# Sequence Changes in a Minibinder Against a PfkB Family Carbohydrate Kinase

The target was a PfkB family carbohydrate kinase from Actinomycetes.

Target sequence: MAEGPPEGVHVVLDPGAAFADLPDDVRDAMLDRTTVWTSNQEEAEALCRTKTGGPSTMAEAAKRIARLLPSGAVAIVRDGPAGCAVCVDGVVTEVPGFPQKPVDTNGAGDAHTGVLCAEIARGADWVTACRRANIAGAIKVTRRGPATASTRAEIDAFEARA

Starting design, a minibinder of 80 residues: MKDVSSVIVTKDDKPVLKIMIYGNNIVLTPLRAEPFSEKKAKKLLKLIDKILEKIKKDKSLSEKDMEEISKEIDKILFKD

Predicted structure:
């Protein structure tokens, strides 16, 4: 029986640019304990790259990443204004984004991850959590500074207009 | 978010690992490949499990808890 984190909690891996450069045994150890993966397309491609290339879409990337994770883990791959793809139990759902005129894209991934985590903690399903996280990313890119957090009220207002 | 806590682990003024804690979720962001080894990664992940058990039991982490966590991570990554 595989040992993992306690029930009702998540170990979220946000790989960044460095993850693919970790030694193979380190990467494997981290993946083995991951319950949620969230990355952009480039980070997912870097992990999945073979001699013939990596996944070309966020949906393909999410599916490939999920196969590298323990059973029951969730993989999320973001692709900027296209939104994200989420793979749950082998089923990939593309969750549309909300294209904006960007002012500062710095911190959009962090905004996405923060709202994703908050929504999952509140009992939202993964697709709902991803949609609200996409909204958080969209709001963030219209603002200057990396530490601009969206409130629930702001996300609700955005969603009502969309 | 009221329940957000963070640790940024540095070596020689360079970030190595970022940990964000969102309620019952821990977000790990490796920022540099050094100083990780398989042994150190496994120790780190066991520490993460213990942190999650404490959060599940106590519903929060104190500032003192975060200081202790930071020191334990330093020991794992940078000490024997």
């Amino acid at each position: 029986m595989a040992e993992g984190p306690p029930e009702g909690v998540h170990v979220v891996l946000d790989p960044g640019a460095a993850f693919a450069d970790l030694p193979d045994d380190v990467r494997d150890a981290m993946l083995d304990r991951t319950t949620v993966w969230t990355s952009n397309q480039e980070e997912a491609e870097a992990l999945c790259r073979t001699k013939t290339g990596g996944p070309s879409t966020m949906a393909e990337a999410a599916k490939r990443i999920a196969r590298l994770l323990p059973s029951g883990a969730v993989a999320i791959v973001r692709d900027g204004p296209a939104g994200c793809a989420v793979c749950v139990d082998g089923v990939v759902t593309e969750v549309p984004g909300f294209p904006q005129k960007p002012v500062d894209t710095n911190g959009a991934g962090d905004a996405h991850t923060g709202v994703l985590c908050a929504e999952i903690a509140r009992g939202a399903d993964w697709v709902t959590a991803c949609r609200r996280a996409n909204i958080a990313g969209a709001i963030k890119v219209t603002r200057r500074g990396p530490a601009t957090a969206s409130t629930r009220a702001e996300i609700d207002a955005f969603e009502a207009r969309a | 978010m009221k329940d957000v806590s963070s640790v940024i682990v540095t070596k020689d003024d360079k970030p190595v690992l970022k940990i964000m804690i969102y309620g019952n979720n821990i977000v790990l962001t490796p920022l540099r490949a050094e100083p990780f080894s398989e042994k150190k990664a496994k120790k780190l992940l066991k520490l993460i499990d213990k942190i999650l058990e404490k959060i599940k039991k106590d519903k929060s982490l104190s500032e003192k808890d975060m200081e202790e966590i930071s020191k334990e991570i330093d020991k794992i990554l940078f000490k024997d």

Every structure and every binding outcome described here was computed; none was measured in a laboratory.

## Trial 1: Thr29 to Lys

The starting design was the first template. Its Thr29, on the third strand, hydrogen-bonded to target Asp14. The mutation replaced this small polar residue with a long, positively charged one.

Predicted affinity was higher, and the Lys29 design became the template. Lys29 formed salt bridges with target Asp14 and Asp110, while binder Lys18 gave up its own salt bridge with Asp110. A positive charge probably suited this acidic pair better than a neutral hydroxyl.

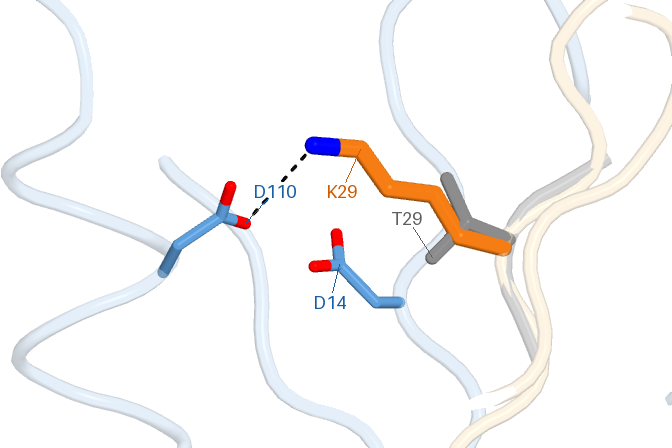
Thr29 to Lys, with the old side chain in gray, the new one in orange, and target residues Asp14 and Asp110 in blue. Here and below, any dashes link polar atoms that lie close in one sampled model; a bond that most other predictions lack is treated as absent in the text.

## Trial 2: Asn25 to Val

Asn25, also on the third strand, lay against target His10 and Cys117, and its side chain hydrogen-bonded to the backbone of both. The mutation to Val removed that hydrogen-bonding ability.

Even so, predicted affinity was higher, and Val25 was carried forward. The new side chain kept its contact with His10 and Cys117 and added Ile120 and Ala121. A likely reason is that a nonpolar side chain fitted these largely nonpolar surroundings better than an amide.

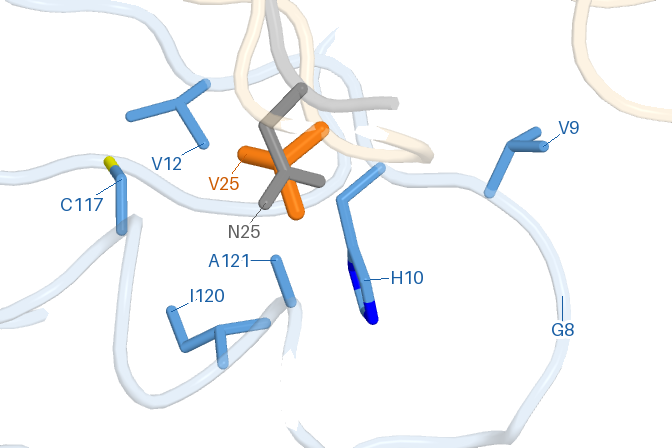
Asn25 to Val, shown with target residues Gly8, Val9, His10, Val12, Cys117, Ile120 and Ala121.

## Trial 3: Pro30 to His, Arg32 to Asn, Ala33 to Ser, Asp49 to Gly

Four mutations were made together. In the template, Pro30 packed against target Leu22, and Ala33 against Asp21 and Leu22. Arg32 made only marginal contact with Ala18 and Leu22. On the first helix, Asp49 formed a salt bridge with target Arg33.

Predicted affinity was much lower, and the template was retained. The model gave no reliable placement for the new side chains, so their contacts cannot be read. Losing the negative charge opposite Arg33 may have contributed, but the trial does not separate the four mutations.

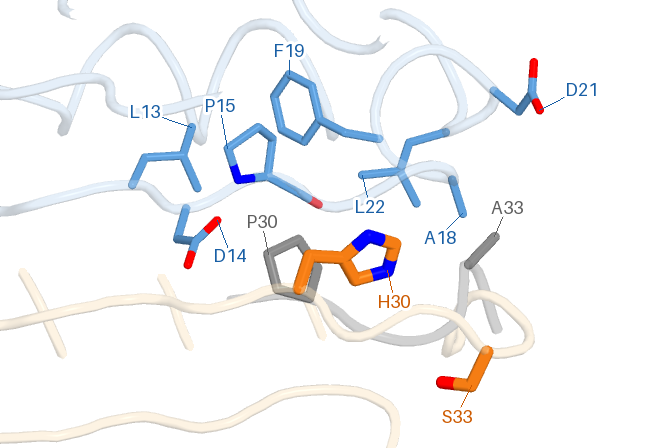
Pro30 to His and Ala33 to Ser, shown with target residues Leu13, Asp14, Pro15, Ala18, Phe19, Asp21 and Leu22.

## Trial 4: Leu28 to Asp, Lys29 to Gln, Glu38 to Met, Lys56 to Gln

Leu28 packed on target Val11, and its backbone hydrogen-bonded with Val12 and Asp14. Lys29 held its salt bridges with Asp14 and Asp110. On the first helix, Glu38 sat against target Asp25, a residue of like charge, and Lys56 touched Val9.

Predicted affinity was lower, so the template stayed in place. The binder adopted a different pose, in which Asp28 and Gln29 had no steady contact with the target. Met38 met Pro23 and Val26, and Gln56 met Pro6. Removing the positive charge at position 29 plausibly hurt, though its share is unknown.

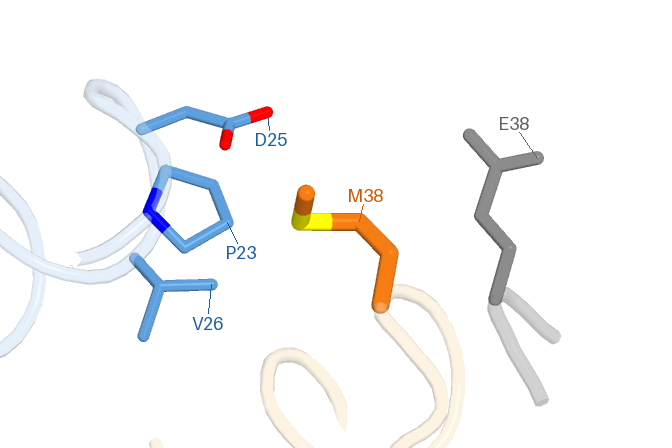
Glu38 to Met, with the old binder laid onto the new pose and target residues Pro23, Asp25 and Val26 drawn.

## Trial 5: Met1 to Glu, Ile26 to Val, Leu28 to Asn, Arg32 to Ala

Met1 packed on target Val115. Ile26 paired through its backbone with His10 and Val12, as Leu28 did with Val12 and Asp14; the Leu28 side chain also covered Val11. Arg32 lay at the margin, near Ala18 and Leu22.

Predicted affinity was much lower, and none of the four mutations was kept. The backbone hydrogen bonds at positions 26 and 28 survived, but Asn28 no longer covered Val11, and Glu1 only grazed Arg152. Putting polar side chains where nonpolar ones had packed may have been costly, although the separate contributions remain unresolved.

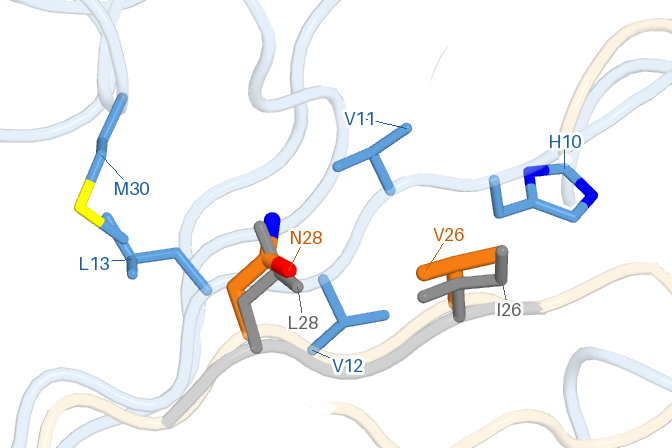
Leu28 to Asn and Ile26 to Val, shown with target residues His10, Val11, Val12, Leu13 and Met30.

## Trial 6: Leu52 to Ile

Leu52, on the first helix, packed on target Val9. The mutation kept the side chain nonpolar and changed only its shape.

Predicted affinity was lower, and Leu52 was retained. Ile52 still touched Val9 and gained Val11, so its own contacts do not explain the result. Elsewhere, Tyr22 lost Gly114, Asn24 lost its packing on Val9, and Lys29 lost its salt bridge with Asp14; these shifts may account for the drop.

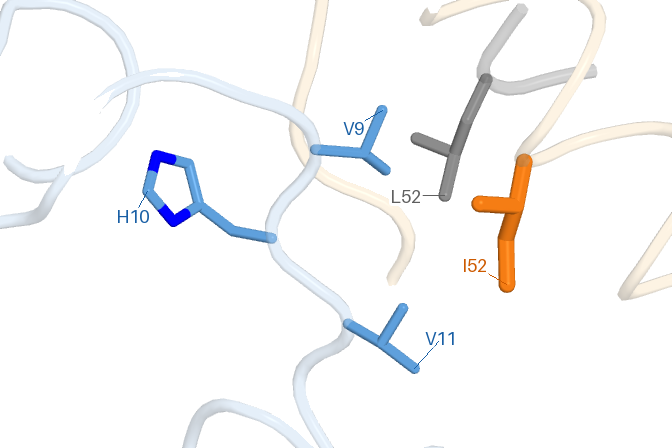
Leu52 to Ile, shown with target residues Val9, His10 and Val11.

## Trial 7: Val27 to Leu

Val27, on the third strand, packed on target Val12 and Cys117. Leu is also nonpolar, but larger.

Predicted affinity was much lower, and the template did not change. Leu27 kept both contacts and added Thr113, yet binder Tyr22 lost Gly114 and Phe36 lost Met30. The larger side chain may have disturbed the packing around it.

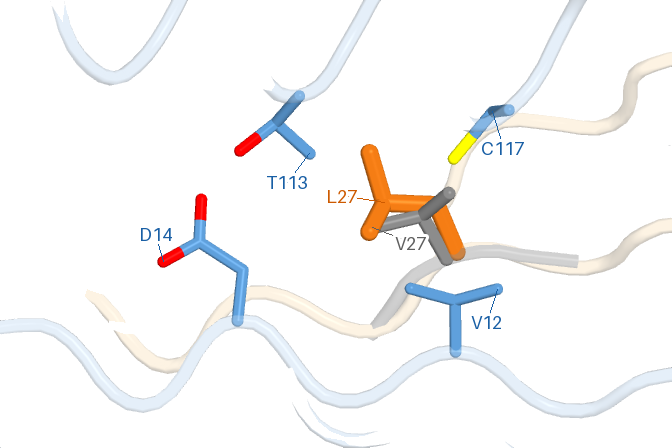
Val27 to Leu, shown with target residues Val12, Asp14, Thr113 and Cys117.

## Trial 8: Val27 to Phe

The same position was tested with an aromatic side chain, larger still, in place of the Val that touched Val12 and Cys117.

Predicted affinity was lower, though the drop was smaller than with Leu, and Val27 stayed. Phe27 reached Val12, Asp14, Thr113 and Cys117, while Tyr22 and Phe36 lost the same contacts as in the previous trial. Both larger residues were unfavorable, but size alone does not explain why Leu fared worse than Phe.

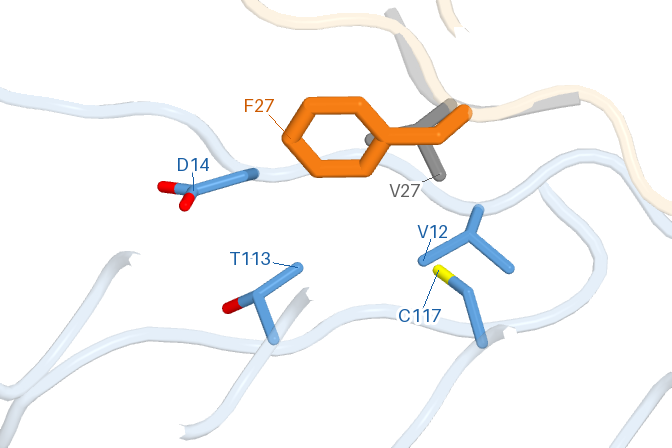
Val27 to Phe, shown with target residues Val12, Asp14, Thr113 and Cys117.

## Trial 9: Pro30 to Phe

Pro30, near the end of the third strand, packed on target Leu22. The mutation introduced a large aromatic ring.

Predicted affinity was essentially unchanged, and Pro30 was kept. Phe30 touched Leu13, Phe19, Leu22 and Met30, but Leu28 lost Val11, Lys29 lost its salt bridge with Asp14, and Phe36 lost Met30. The added nonpolar contact was probably offset by these losses.

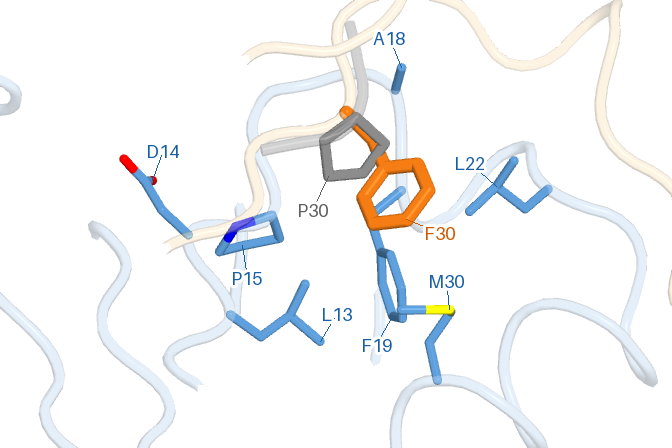
Pro30 to Phe, shown with target residues Leu13, Asp14, Pro15, Ala18, Phe19, Leu22 and Met30.

## Trial 10: Met1 to Gln

Met1, in the loop at the start of the chain, packed on target Val115. Gln is polar and uncharged.

Predicted affinity was much lower, and Met1 remained. Gln1 found no steady partner on the target, and Phe36 lost Val26 and Met30. A polar side chain probably suited the Val115 contact poorly, but that one contact hardly accounts for so large a drop.

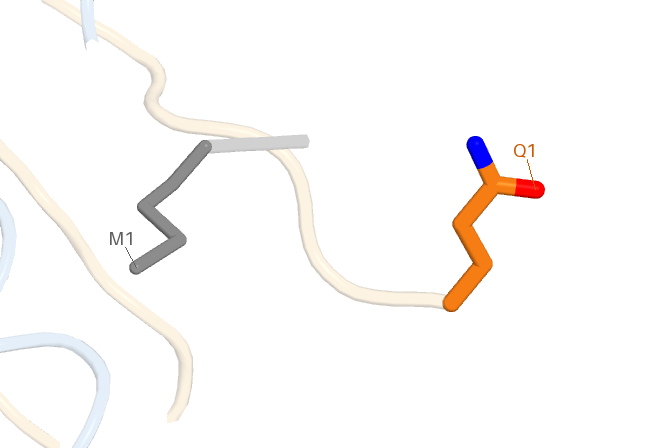
Met1 to Gln, with the old binder laid onto the new pose and no target residue close enough to be drawn.

## Trial 11: Ser37 to Leu

Ser37, in the loop before the first helix, made only slight contact with target Val26. The mutation offered a larger, nonpolar side chain.

Predicted affinity was much lower, and Ser37 stayed. Leu37 merely brushed Leu22. Tyr22 lost Gly114 and Ala118, and Asn24 lost its packing on Val9, while Pro30 and Glu38 gained contacts. This mixed picture does not clearly explain the size of the loss.

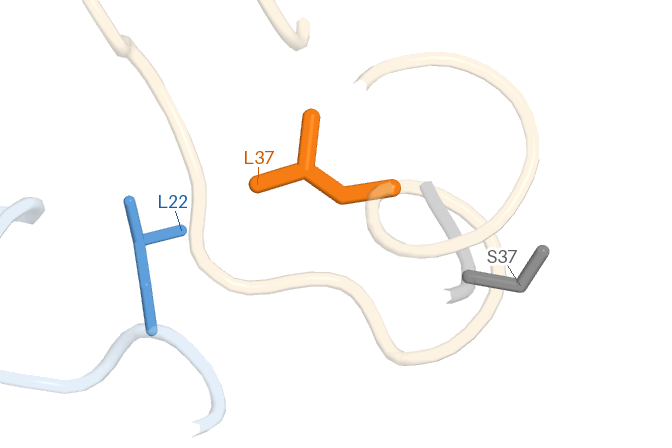
Ser37 to Leu, with the old binder laid onto the new pose and target residue Leu22 drawn.

## Trial 12: Asn24 to Lys, Glu38 to Leu, Lys42 to Leu, Lys56 to Ala

The Asn24 side chain hydrogen-bonded to the backbone of target Gly8 and packed on Val9, while its backbone paired with His10. Glu38 lay against like-charged Asp25. Lys42 was at the edge of Ala29, and Lys56 touched Val9.

Predicted affinity was higher, and all four mutations entered the template. Lys24 packed on Gly8 and Val9 and kept the backbone pairing; Leu38 still covered Asp25; Leu42 remained marginal; Ala56 made no steady contact. Relief of the repulsion between Glu38 and Asp25 may have helped, but the gain belongs to the set.

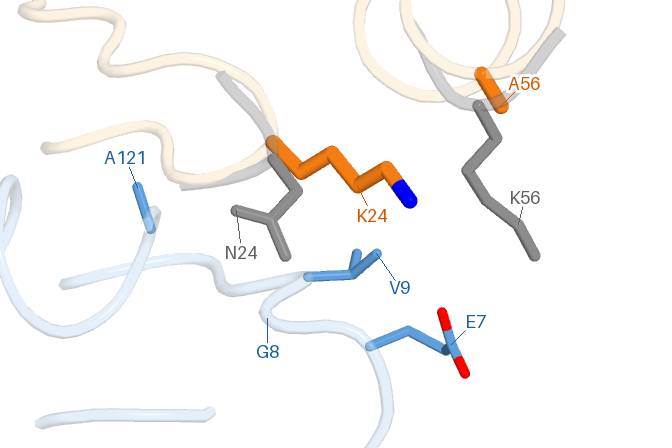
Asn24 to Lys and Lys56 to Ala, shown with target residues Glu7, Gly8, Val9 and Ala121.

## Trial 13: Leu31 to Met, Lys46 to Arg, Ile48 to Val, Phe78 to Leu

Leu31 and Ile48 were only marginally in contact, with target Ala18 and Val11 respectively. Lys46 and Phe78 had no steady contact with the target.

Predicted affinity was about the same, and the template was left as it was. All four positions behaved as before. Conservative changes at the edge of the interface, or outside it, would be expected to matter little.

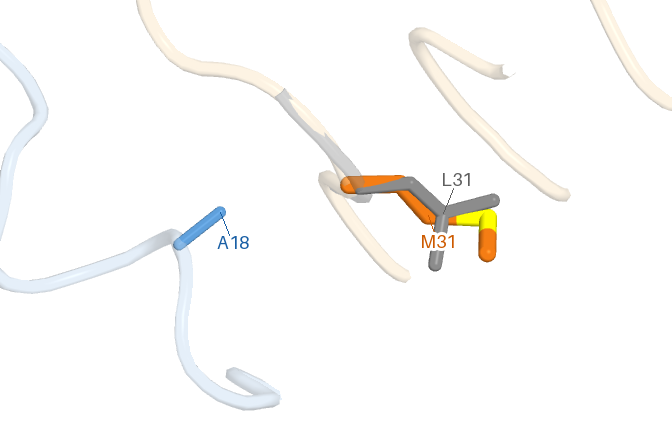
Leu31 to Met, shown with target residue Ala18.

## Trial 14: Lys18 to Arg

Lys18, on the second strand, had had no steady target contact in the current template. Arg preserves the positive charge.

Predicted affinity was about the same, and Lys18 was kept. Arg18 did form a salt bridge with Asp110, but Lys29 already supplied a positive charge there, which may be why the addition brought no clear benefit.

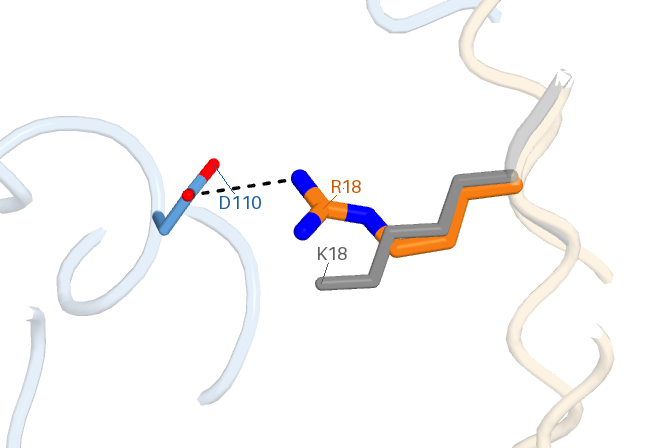
Lys18 to Arg, shown with target residue Asp110.

## Trial 15: Ala41 to Thr

Ala41, on the first helix, lay at the margin of target Val26. Thr is slightly larger and carries a hydroxyl.

Predicted affinity was about the same, and Ala41 stayed. Thr41 packed on Val26 and Met30, and Phe36 regained Val26. The extra contacts brought no clear gain, perhaps because they were minor.

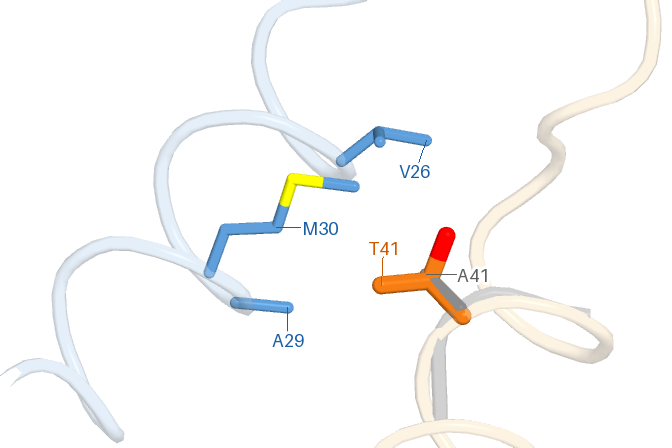
Ala41 to Thr, shown with target residues Val26, Ala29 and Met30.

## The Final Design

The best design was the template from Trial 12, carrying Lys24, Val25, Lys29, Leu38, Leu42 and Ala56. Its predicted affinity was much higher than that of the starting design.

Final design: MKDVSSVIVTKDDKPVLKIMIYGKVIVLKPLRAEPFSLKKALKLLKLIDKILEKIAKDKSLSEKDMEEISKEIDKILFKD

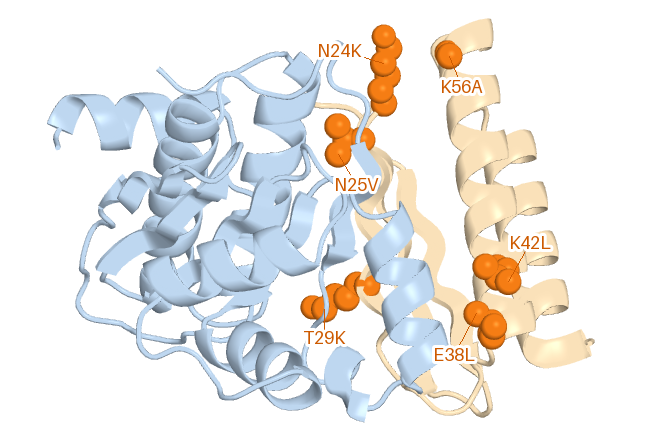
The whole final complex, with the target in pale blue, the binder in pale orange, and the side chains that differ from the start as orange spheres.

## What This Target Wants from a Binder

The predictions favor a third strand that pairs through its backbone with target His10, Val12 and Asp14. Along it, position 25 favors nonpolar Val over Asn, and position 27 favors Val over the larger Leu and Phe. Position 29 favors a positive charge facing Asp14 and Asp110; a second one, at position 18, added nothing clear. Position 30 accepted Pro or Phe equally.

On the first helix, Leu52 was preferred to Ile against Val9. Asp49 is best kept opposite Arg33, and a negative charge at position 38 is best avoided near Asp25, but both lessons rest on grouped mutations. In the loops, Met1 was preferred to Gln, and Ser37 to Leu, for reasons the contacts only partly show. Lys24 is supported only as part of its set.

More contact did not reliably mean higher predicted affinity: several mutations gained neighbors locally while contacts elsewhere were lost.